User: The target is a type II toxin-antitoxin system RelE/ParE family toxin from Clostridium perfringens.

Target sequence: MKLEITSTAIMHLSEISAYYANNVTKDKAREVILGITDSLNILKEFPMLGRAIPYVEGYRGHLCYKNYIAIYKVANDVIYVYGIFNCKQDYTSILKNLLSKTKN

Starting nanobody, numbered sequentially along its chain: EVQLVESGGGLVQTGGSLRLSCTASGSIFNFKFMGWYRQVPGTQYELVAGIFSDGSTKYEDSVKGRFTISRDNAKNTLYLQMNSLKPEDTGMYYCAGFDRETLSFSWGQGTQVTVSS

This is the structural model for those sequences.
Amino acid sequence: MKLEITSTAIMHLSEISAYYANNVTKDKAREVILGITDSLNILKEFPMLGRAIPYVEGYRGHLCYKNYIAIYKVANDVIYVYGIFNCKQDYTSILKNLLSKTKN
Amino acid sequence: EVQLVESGGGLVQTGGSLRLSCTASGSIFNFKFMGWYRQVPGTQYELVAGIFSDGSTKYEDSVKGRFTISRDNAKNTLYLQMNSLKPEDTGMYYCAGFDRETLSFSWGQGTQVTVSS
């Protein structure tokens, strides 16, 4: 199955990369991003591996690389990754707000 | 692995212009996103301007109307045209790209921009 990382998710990855490059090292930033994206590649084989997200029908959460969760949806034989969040964030509320803005 | 090399930085007076280039060692066709980031000493990296493979762009508010990002896939090069430069624009500028096939970011080594008052 094909994996499609949205513009929003790419921006989340870039923020994570910049955080570690600034606060730890560039090598650590590379390690973290590769850890997250390797975890995303697993979804190509197991697209239903993530758990369904309450209140956001059709969306699933996949735990990635320690403390991150990928928010994704499977549609038309494509896996769309809409965001990469820290597990402790209120990503359900964030996602609901983003989806309500794309409606009208 | 594609290597990114920035050029075009330098010293310029307030109100001046610079054009940054980021040349890739290979094809940039698979970069779904390319962007310019800057770090002012003592601050965090920030996205200055980004361009997606569909042509859509994103600019940091403080540079809107002054900076223009563009990419030339035939030359494997990303550009940043910087006009009306201010001392606040001083920093190290980095080129980065997200490859949709390898799912990784590539980062350049940076080019220094210094804007004198």

Expert: All structures and outcomes here are computed predictions, unverified by measurement.

User: Round 1 is F52Y/F98N. The binder's F52, in CDR2, rests against target S7, I10 and M11, and its F98, in CDR3, against I5, I10 and L13. Identify the impact on binding strength.

Expert: Predicted binding strength decreases sharply, and no reliable pose emerges. Both replacements add polarity against a largely hydrophobic patch, which may be the trouble, but their effects cannot be separated.

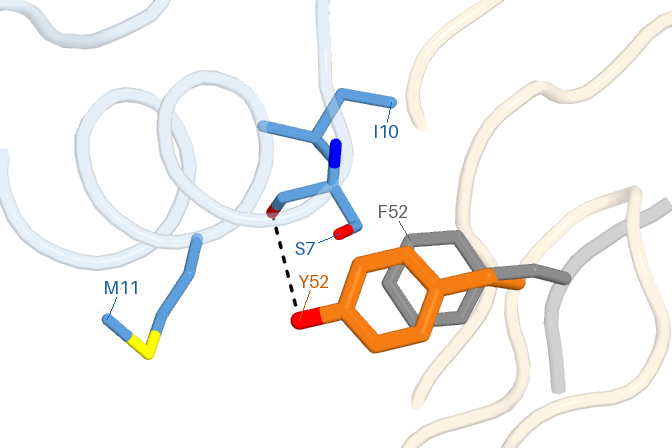
F52Y beside target S7, I10 and M11, with the old side chain gray, the new one orange and target residues blue. The close-ups each come from a single predicted structure, whose polar contacts are dashed; the text counts only contacts that most of the models share.

User: Round 2 is F52I/F105Y, changing F52 again along with CDR3's F105, which touches target L13 and S14. True or false: this variant binds less tightly than the running best, still the starting design.

Expert: True, it is predicted to bind far less tightly. Its placement is uncertain, so contacts cannot show whether the lost ring at 52 or the added hydroxyl at 105 matters more.

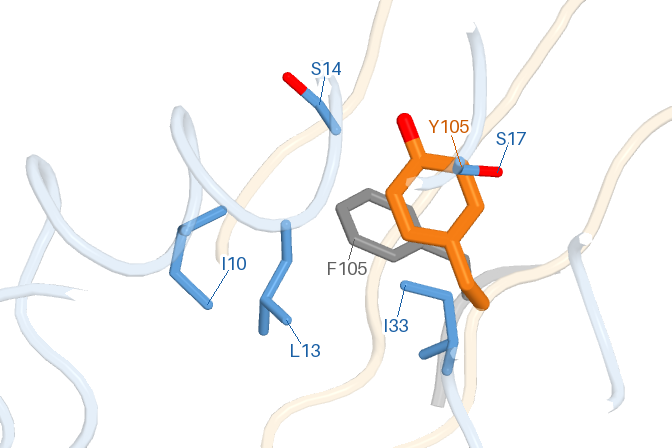
F105Y among target I10, L13, S14, S17 and I33.

User: Round 3 is F52V alone, replacing the ring over target S7, I10 and M11. Does this variant lose affinity?

Expert: Yes, much of the predicted affinity is lost, along with any dependable pose. Valine is hydrophobic too, so the patch probably needs the reach and flat face of phenylalanine.

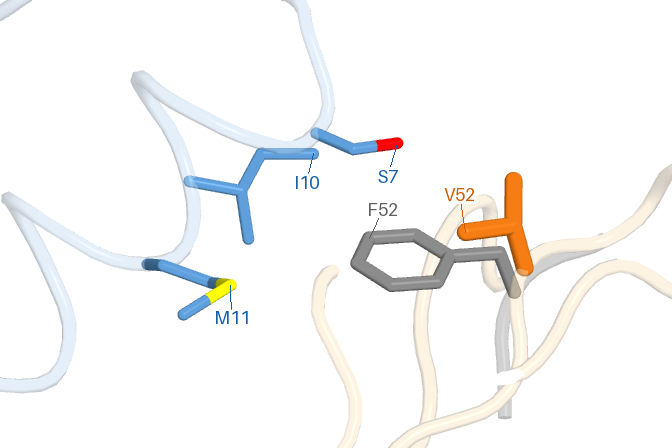
F52V beside target S7, I10 and M11.

User: Quick question for round 4: does F105E, replacing the ring against target L13 and S14, make the binder bind better?

Expert: No, it is expected to bind much worse and has no clear placement. Burying a charge against the target's L13, while giving up an aromatic surface, is probably costly.

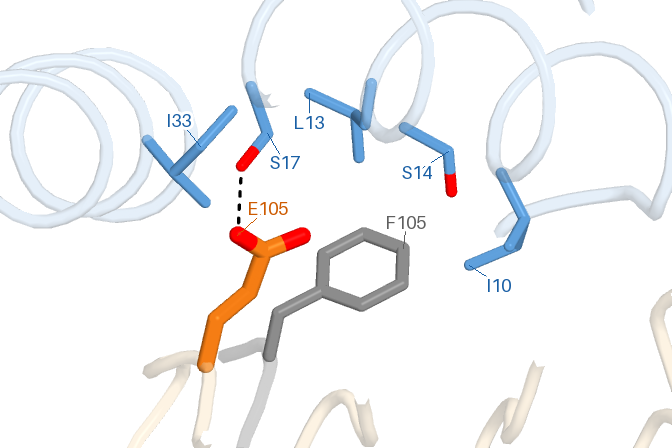
F105E among target I10, L13, S14, S17 and I33.

User: Round 5 is F52Y/F98Y, altering two binder rings that share target I10. How does it fare against the running best?

Expert: It fares far worse in the prediction, with no trustworthy pose. Each ring gains only a hydroxyl, suggesting that at least one site lacks the room or a hydrogen-bond partner for it.

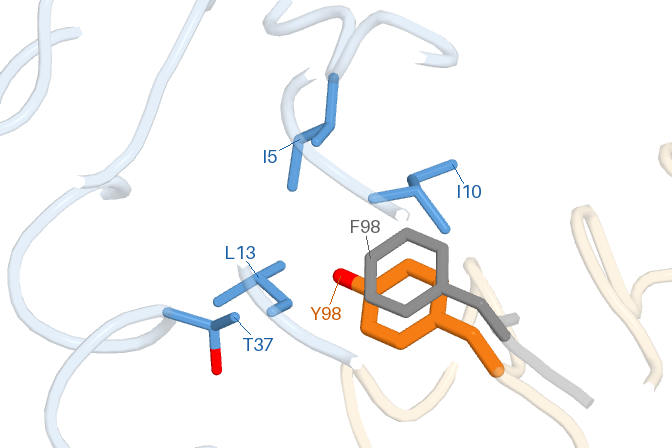
F98Y beside target I5, I10, L13 and T37.

User: Round 6 is F33L/F105M. CDR1's F33 covers target I10 and M11, while the binder's F105 meets L13 and S14. How does this change affinity?

Expert: It probably lowers it greatly, and the predicted complex is too uncertain to read. Both replacements remain hydrophobic, so aromatic shape may matter at one or both positions.

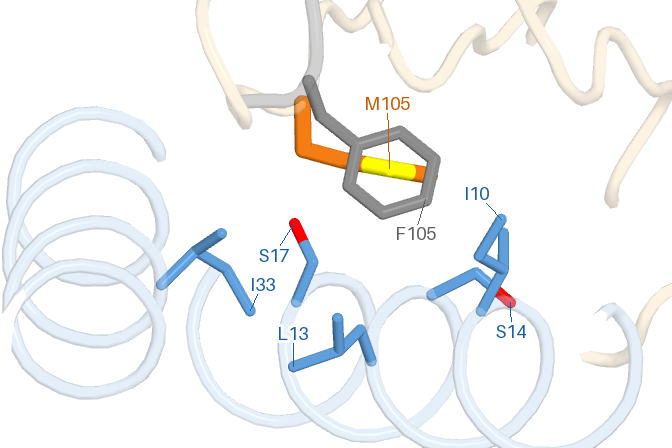
F105M among target I10, L13, S14, S17 and I33.

User: Round 7 is K32N/L103D. CDR1's K32 forms a salt bridge with target E4, hydrogen-bonds to the I5 backbone and touches I10. CDR3's L103 lies against target T37 and hydrogen-bonds to it through its own backbone. Identify the impact on binding strength.

Expert: Computed binding strength decreases. N32 keeps only the I10 contact, D103 keeps both T37 interactions, and the binder's Y45 picks up target A18. The cost may come from the lost lysine contacts or from placing an acid near the target's D38.

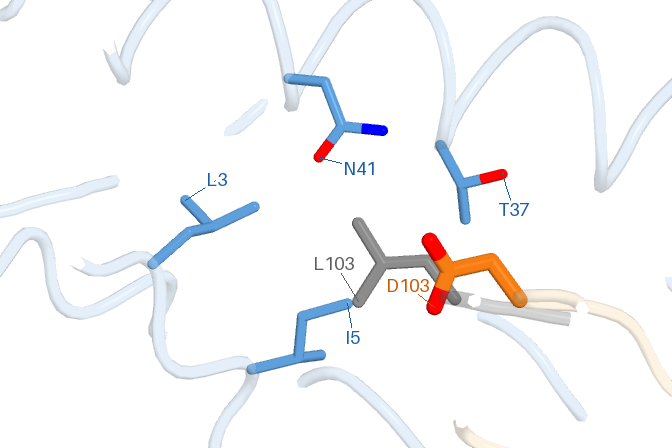
L103D beside target L3, I5, T37 and N41.

User: Round 8 is K32D/L103N, at the same positions facing target E4, I5, I10 and T37. True or false: it binds less tightly than the running best.

Expert: True, modelled binding is far weaker. N103 retains the T37 interactions, but D32 only grazes I10. An acid in place of the lysine that paired with the target's E4 plausibly turns attraction into repulsion, though neither replacement is isolated.

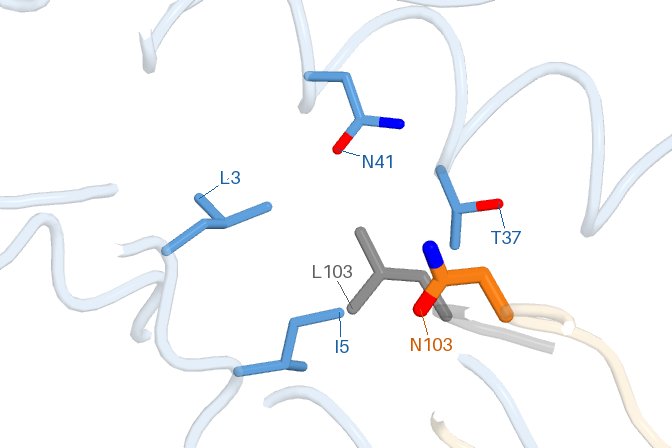
L103N beside target L3, I5, T37 and N41.

User: Round 9 is L103Q alone, changing the leucine against target T37. Does this variant lose affinity?

Expert: No, it gains predicted affinity and becomes the running best. Q103 keeps both T37 interactions and adds a hydrogen bond to target N41, probably because glutamine reaches farther than aspartate or asparagine. Elsewhere, the binder's S104, F105 and W107 gain contacts with target L34, S17 and A21, respectively.

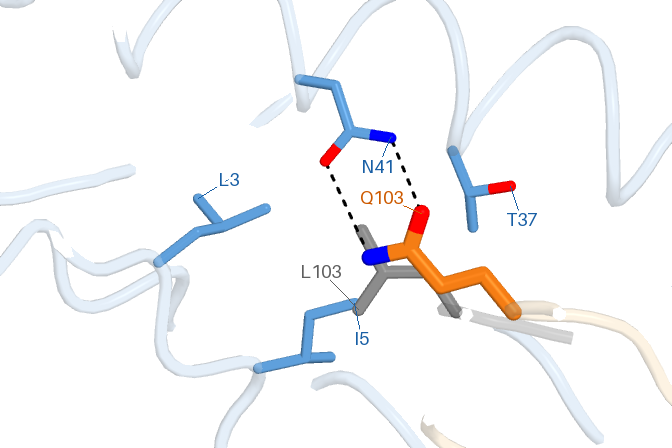
L103Q beside target L3, I5, T37 and N41.

User: Round 10 adds F52H/F98I to the L103Q design, where F52 meets target S7, I10 and M11, and F98 meets I10 and L13. Quick question: does it bind better?

Expert: No, it is predicted to bind much worse, without a credible pose. Every variant that replaces F52 has fared badly, so the smaller, more polar histidine is a suspect, although I98 may contribute.

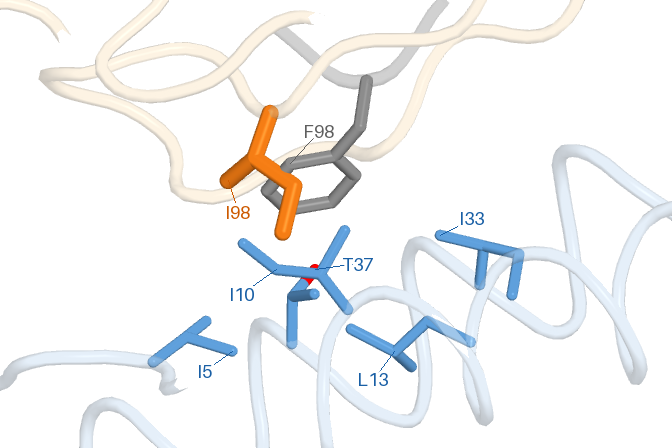
F98I among target I5, I10, L13, I33 and T37.

User: Round 11 is S104T/S106D, both in CDR3. S104 touches target L34, while S106 has no lasting target contact. Briefly, how does this fare against the running best?

Expert: It fares better in the prediction, and both replacements carry forward with L103Q. T104 lies against target R30 and L34, and D106 forms a salt bridge with R30. The binder's E1, Y45 and Y94 gain packing against target R30, A18 and K26, respectively, while its K32 loses the bond to I5 and its W107 the packing against S17. The extra methyl group and the complementary charge could both help.

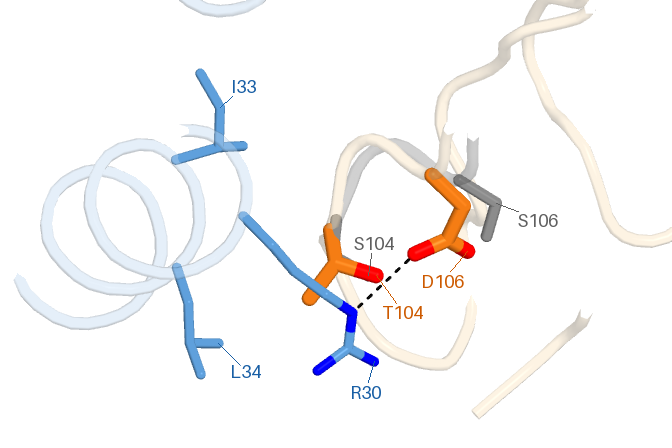
S104T/S106D beside target R30, I33 and L34.

User: Round 12 is K32L/Q103R. K32 now pairs with target E4 and touches I10, while Q103 engages target T37 and N41. How does this change affinity?

Expert: It probably leaves predicted affinity unchanged, so the running best stays. L32 keeps I10 but loses the salt bridge. R103 keeps the backbone bond to T37, trading its other contacts for packing against target L34 and a salt bridge with D38. The binder's T104 and W107 gain contacts while its Y45 and F98 lose some, so gains and losses may cancel.

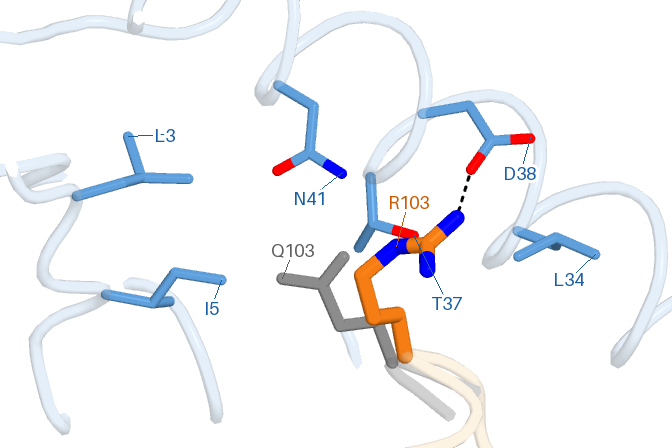
Q103R among target L34, T37, D38 and N41.

User: Round 13 is T104R/F105L. T104 touches target R30 and L34, and F105 now spans target L13, S14, S17 and I33. Identify the impact on binding strength.

Expert: Modelled binding strength decreases steeply. R104 puts a positive charge near the target's R30, and L105 reaches only S14 and S17. Some framework packing appears, but the binder's Q44 loses hydrogen bonds to target N22 and N23. Charge repulsion and the missing ring are both plausible causes.

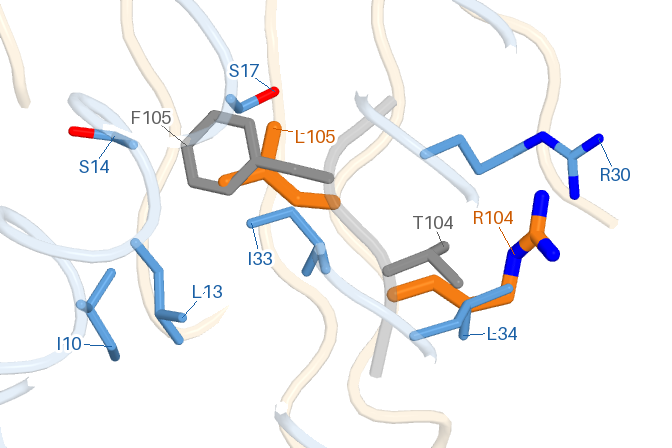
T104R/F105L among target L13, S14, S17, R30, I33 and L34.

User: Round 14 is F98Y/T102N. F98 sits against target I5, I10, L13 and T37, while CDR3's T102 just brushes target L34. True or false: this binds less tightly than the running best.

Expert: False; predicted binding is roughly equal, and neither replacement is kept. Both new residues make the same contacts as the old ones. This apparent tolerance of Y98 points toward F52Y as the problem in round 5, though the surrounding sequence differs.

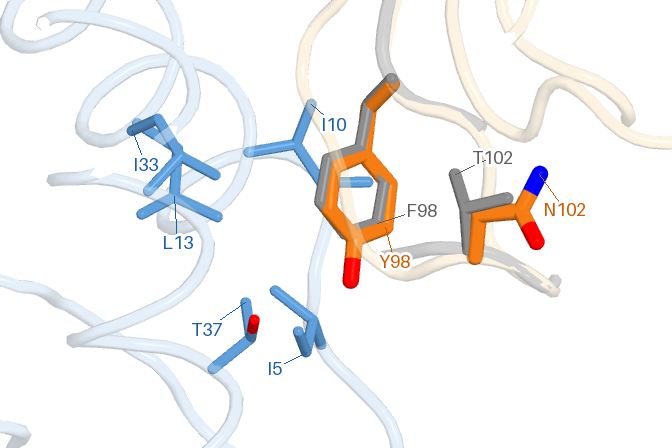
F98Y/T102N with target I5, I10, L13, I33 and T37.

User: Round 15 is F33V/F105M. F33 covers target I10 and M11, and F105 covers target L13, S14, S17 and I33. Does this variant lose affinity?

Expert: Yes, computed affinity falls a long way, and no convincing pose remains. As in round 6, at least one ring seems important, but the pair cannot reveal which.

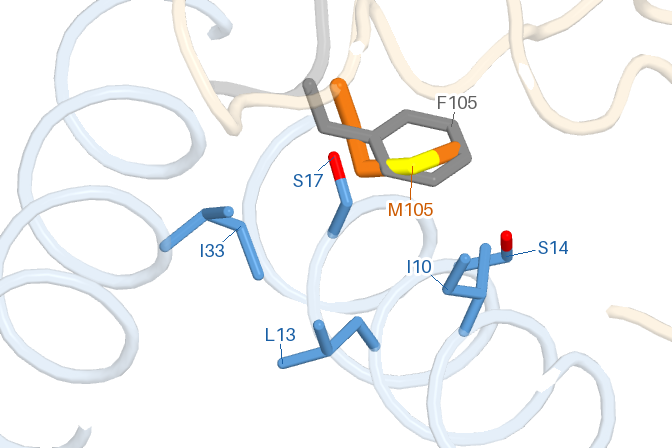
F105M among target I10, L13, S14, S17 and I33.

User: Round 16 is K32L/F98L. K32 contacts target E4 and I10, and F98 contacts target I5, I10, L13 and T37. Quick question: does it bind better?

Expert: Yes, predicted binding goes up, making this the running best. Yet L32 only skims I5 and I10, and L98 makes faint contact with target I10, L13 and I33. The E4 salt bridge disappears, as does the bond from the binder's Q44 to target N23. The contacts do not explain the gain, and neither replacement can take sole credit.

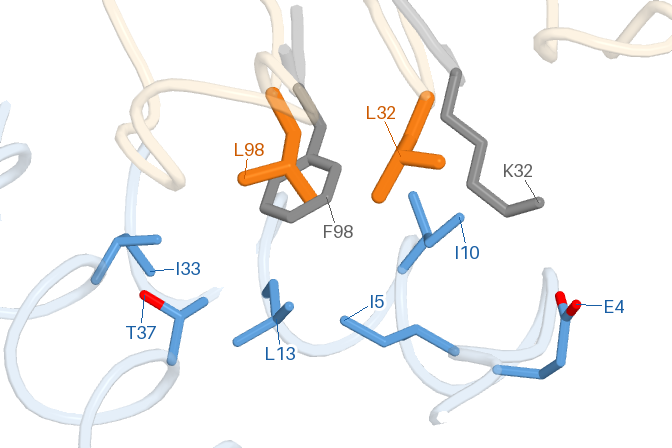
K32L/F98L among target E4, I5, I10, L13, I33 and T37.

User: Round 17 is K58Y, changing a CDR2 lysine that leans on target M11. In short, how does it fare against the running best?

Expert: It fares about equally in the prediction and is not kept. Y58 also touches M11, so the ring seems to offer little beyond the lysine's hydrocarbon stem.

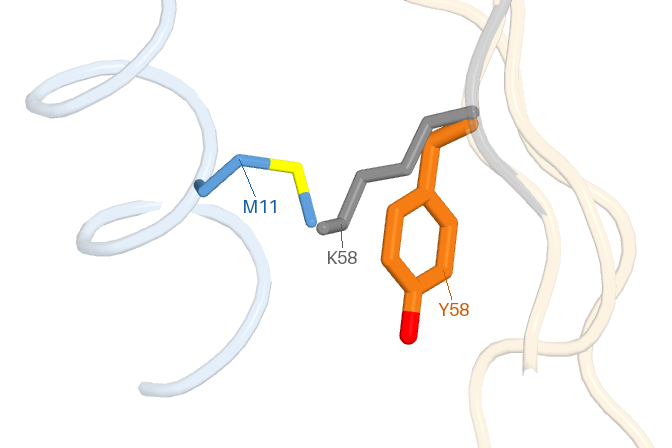
K58Y beside target M11.

User: Round 18 is K58S, at that same contact with target M11. How does it change affinity?

Expert: Predicted affinity stays about the same, and the running best stands. S58 has no persistent target contact, which suggests that this position contributes little.

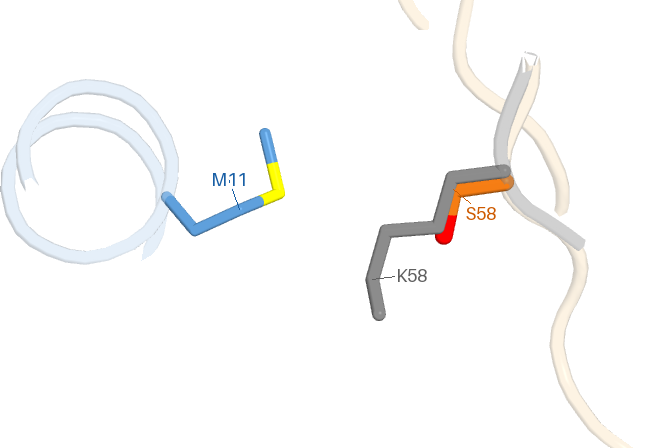
K58S beside target M11.

User: Which design is best overall, and what does this target want from a binder?

Expert: The best is the round 16 design, carrying K32L/F98L/L103Q/S104T/S106D. It is predicted to bind far better than the start, with a confidently modelled interface.

Final sequence: EVQLVESGGGLVQTGGSLRLSCTASGSIFNFLFMGWYRQVPGTQYELVAGIFSDGSTKYEDSVKGRFTISRDNAKNTLYLQMNSLKPEDTGMYYCAGLDRETQTFDWGQGTQVTVSS

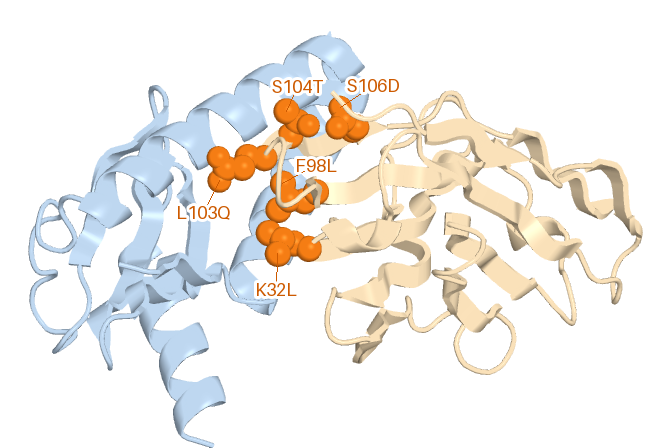
The whole final complex, with the target pale blue, the binder pale orange and side chains that differ from the start as orange spheres.

The predictions favor phenylalanines against the target's helices: binder F33 and F52 over I10 and M11, and F105 over S14, S17 and I33. Single replacements support F52 and F105, whereas F33 only ever changes together with F105.

Around these rings, they favor a glutamine at binder position 103, long enough to reach target N41 while holding T37, and threonine at 104 together with aspartate at 106 beside target R30. The binder's framework extends the interface, although no round varies it: E1 pairs with target R30, Y37 bonds to S14, Q39 and Q44 bond to N22, and Y45 and W107 cover A18 and A21.

Leucines at binder positions 32 and 98 are favored as a pair, so neither the salt bridge to target E4 nor a ring at 98 appears essential. Position 58 accepts lysine, tyrosine or serine. The predictions argue against replacing F52 or putting an acid at 105. On the less direct evidence of paired replacements, they also disfavor shrinking F33 or F105, short polar side chains at 32 and 103, and a positive charge at 104 beside the target's R30.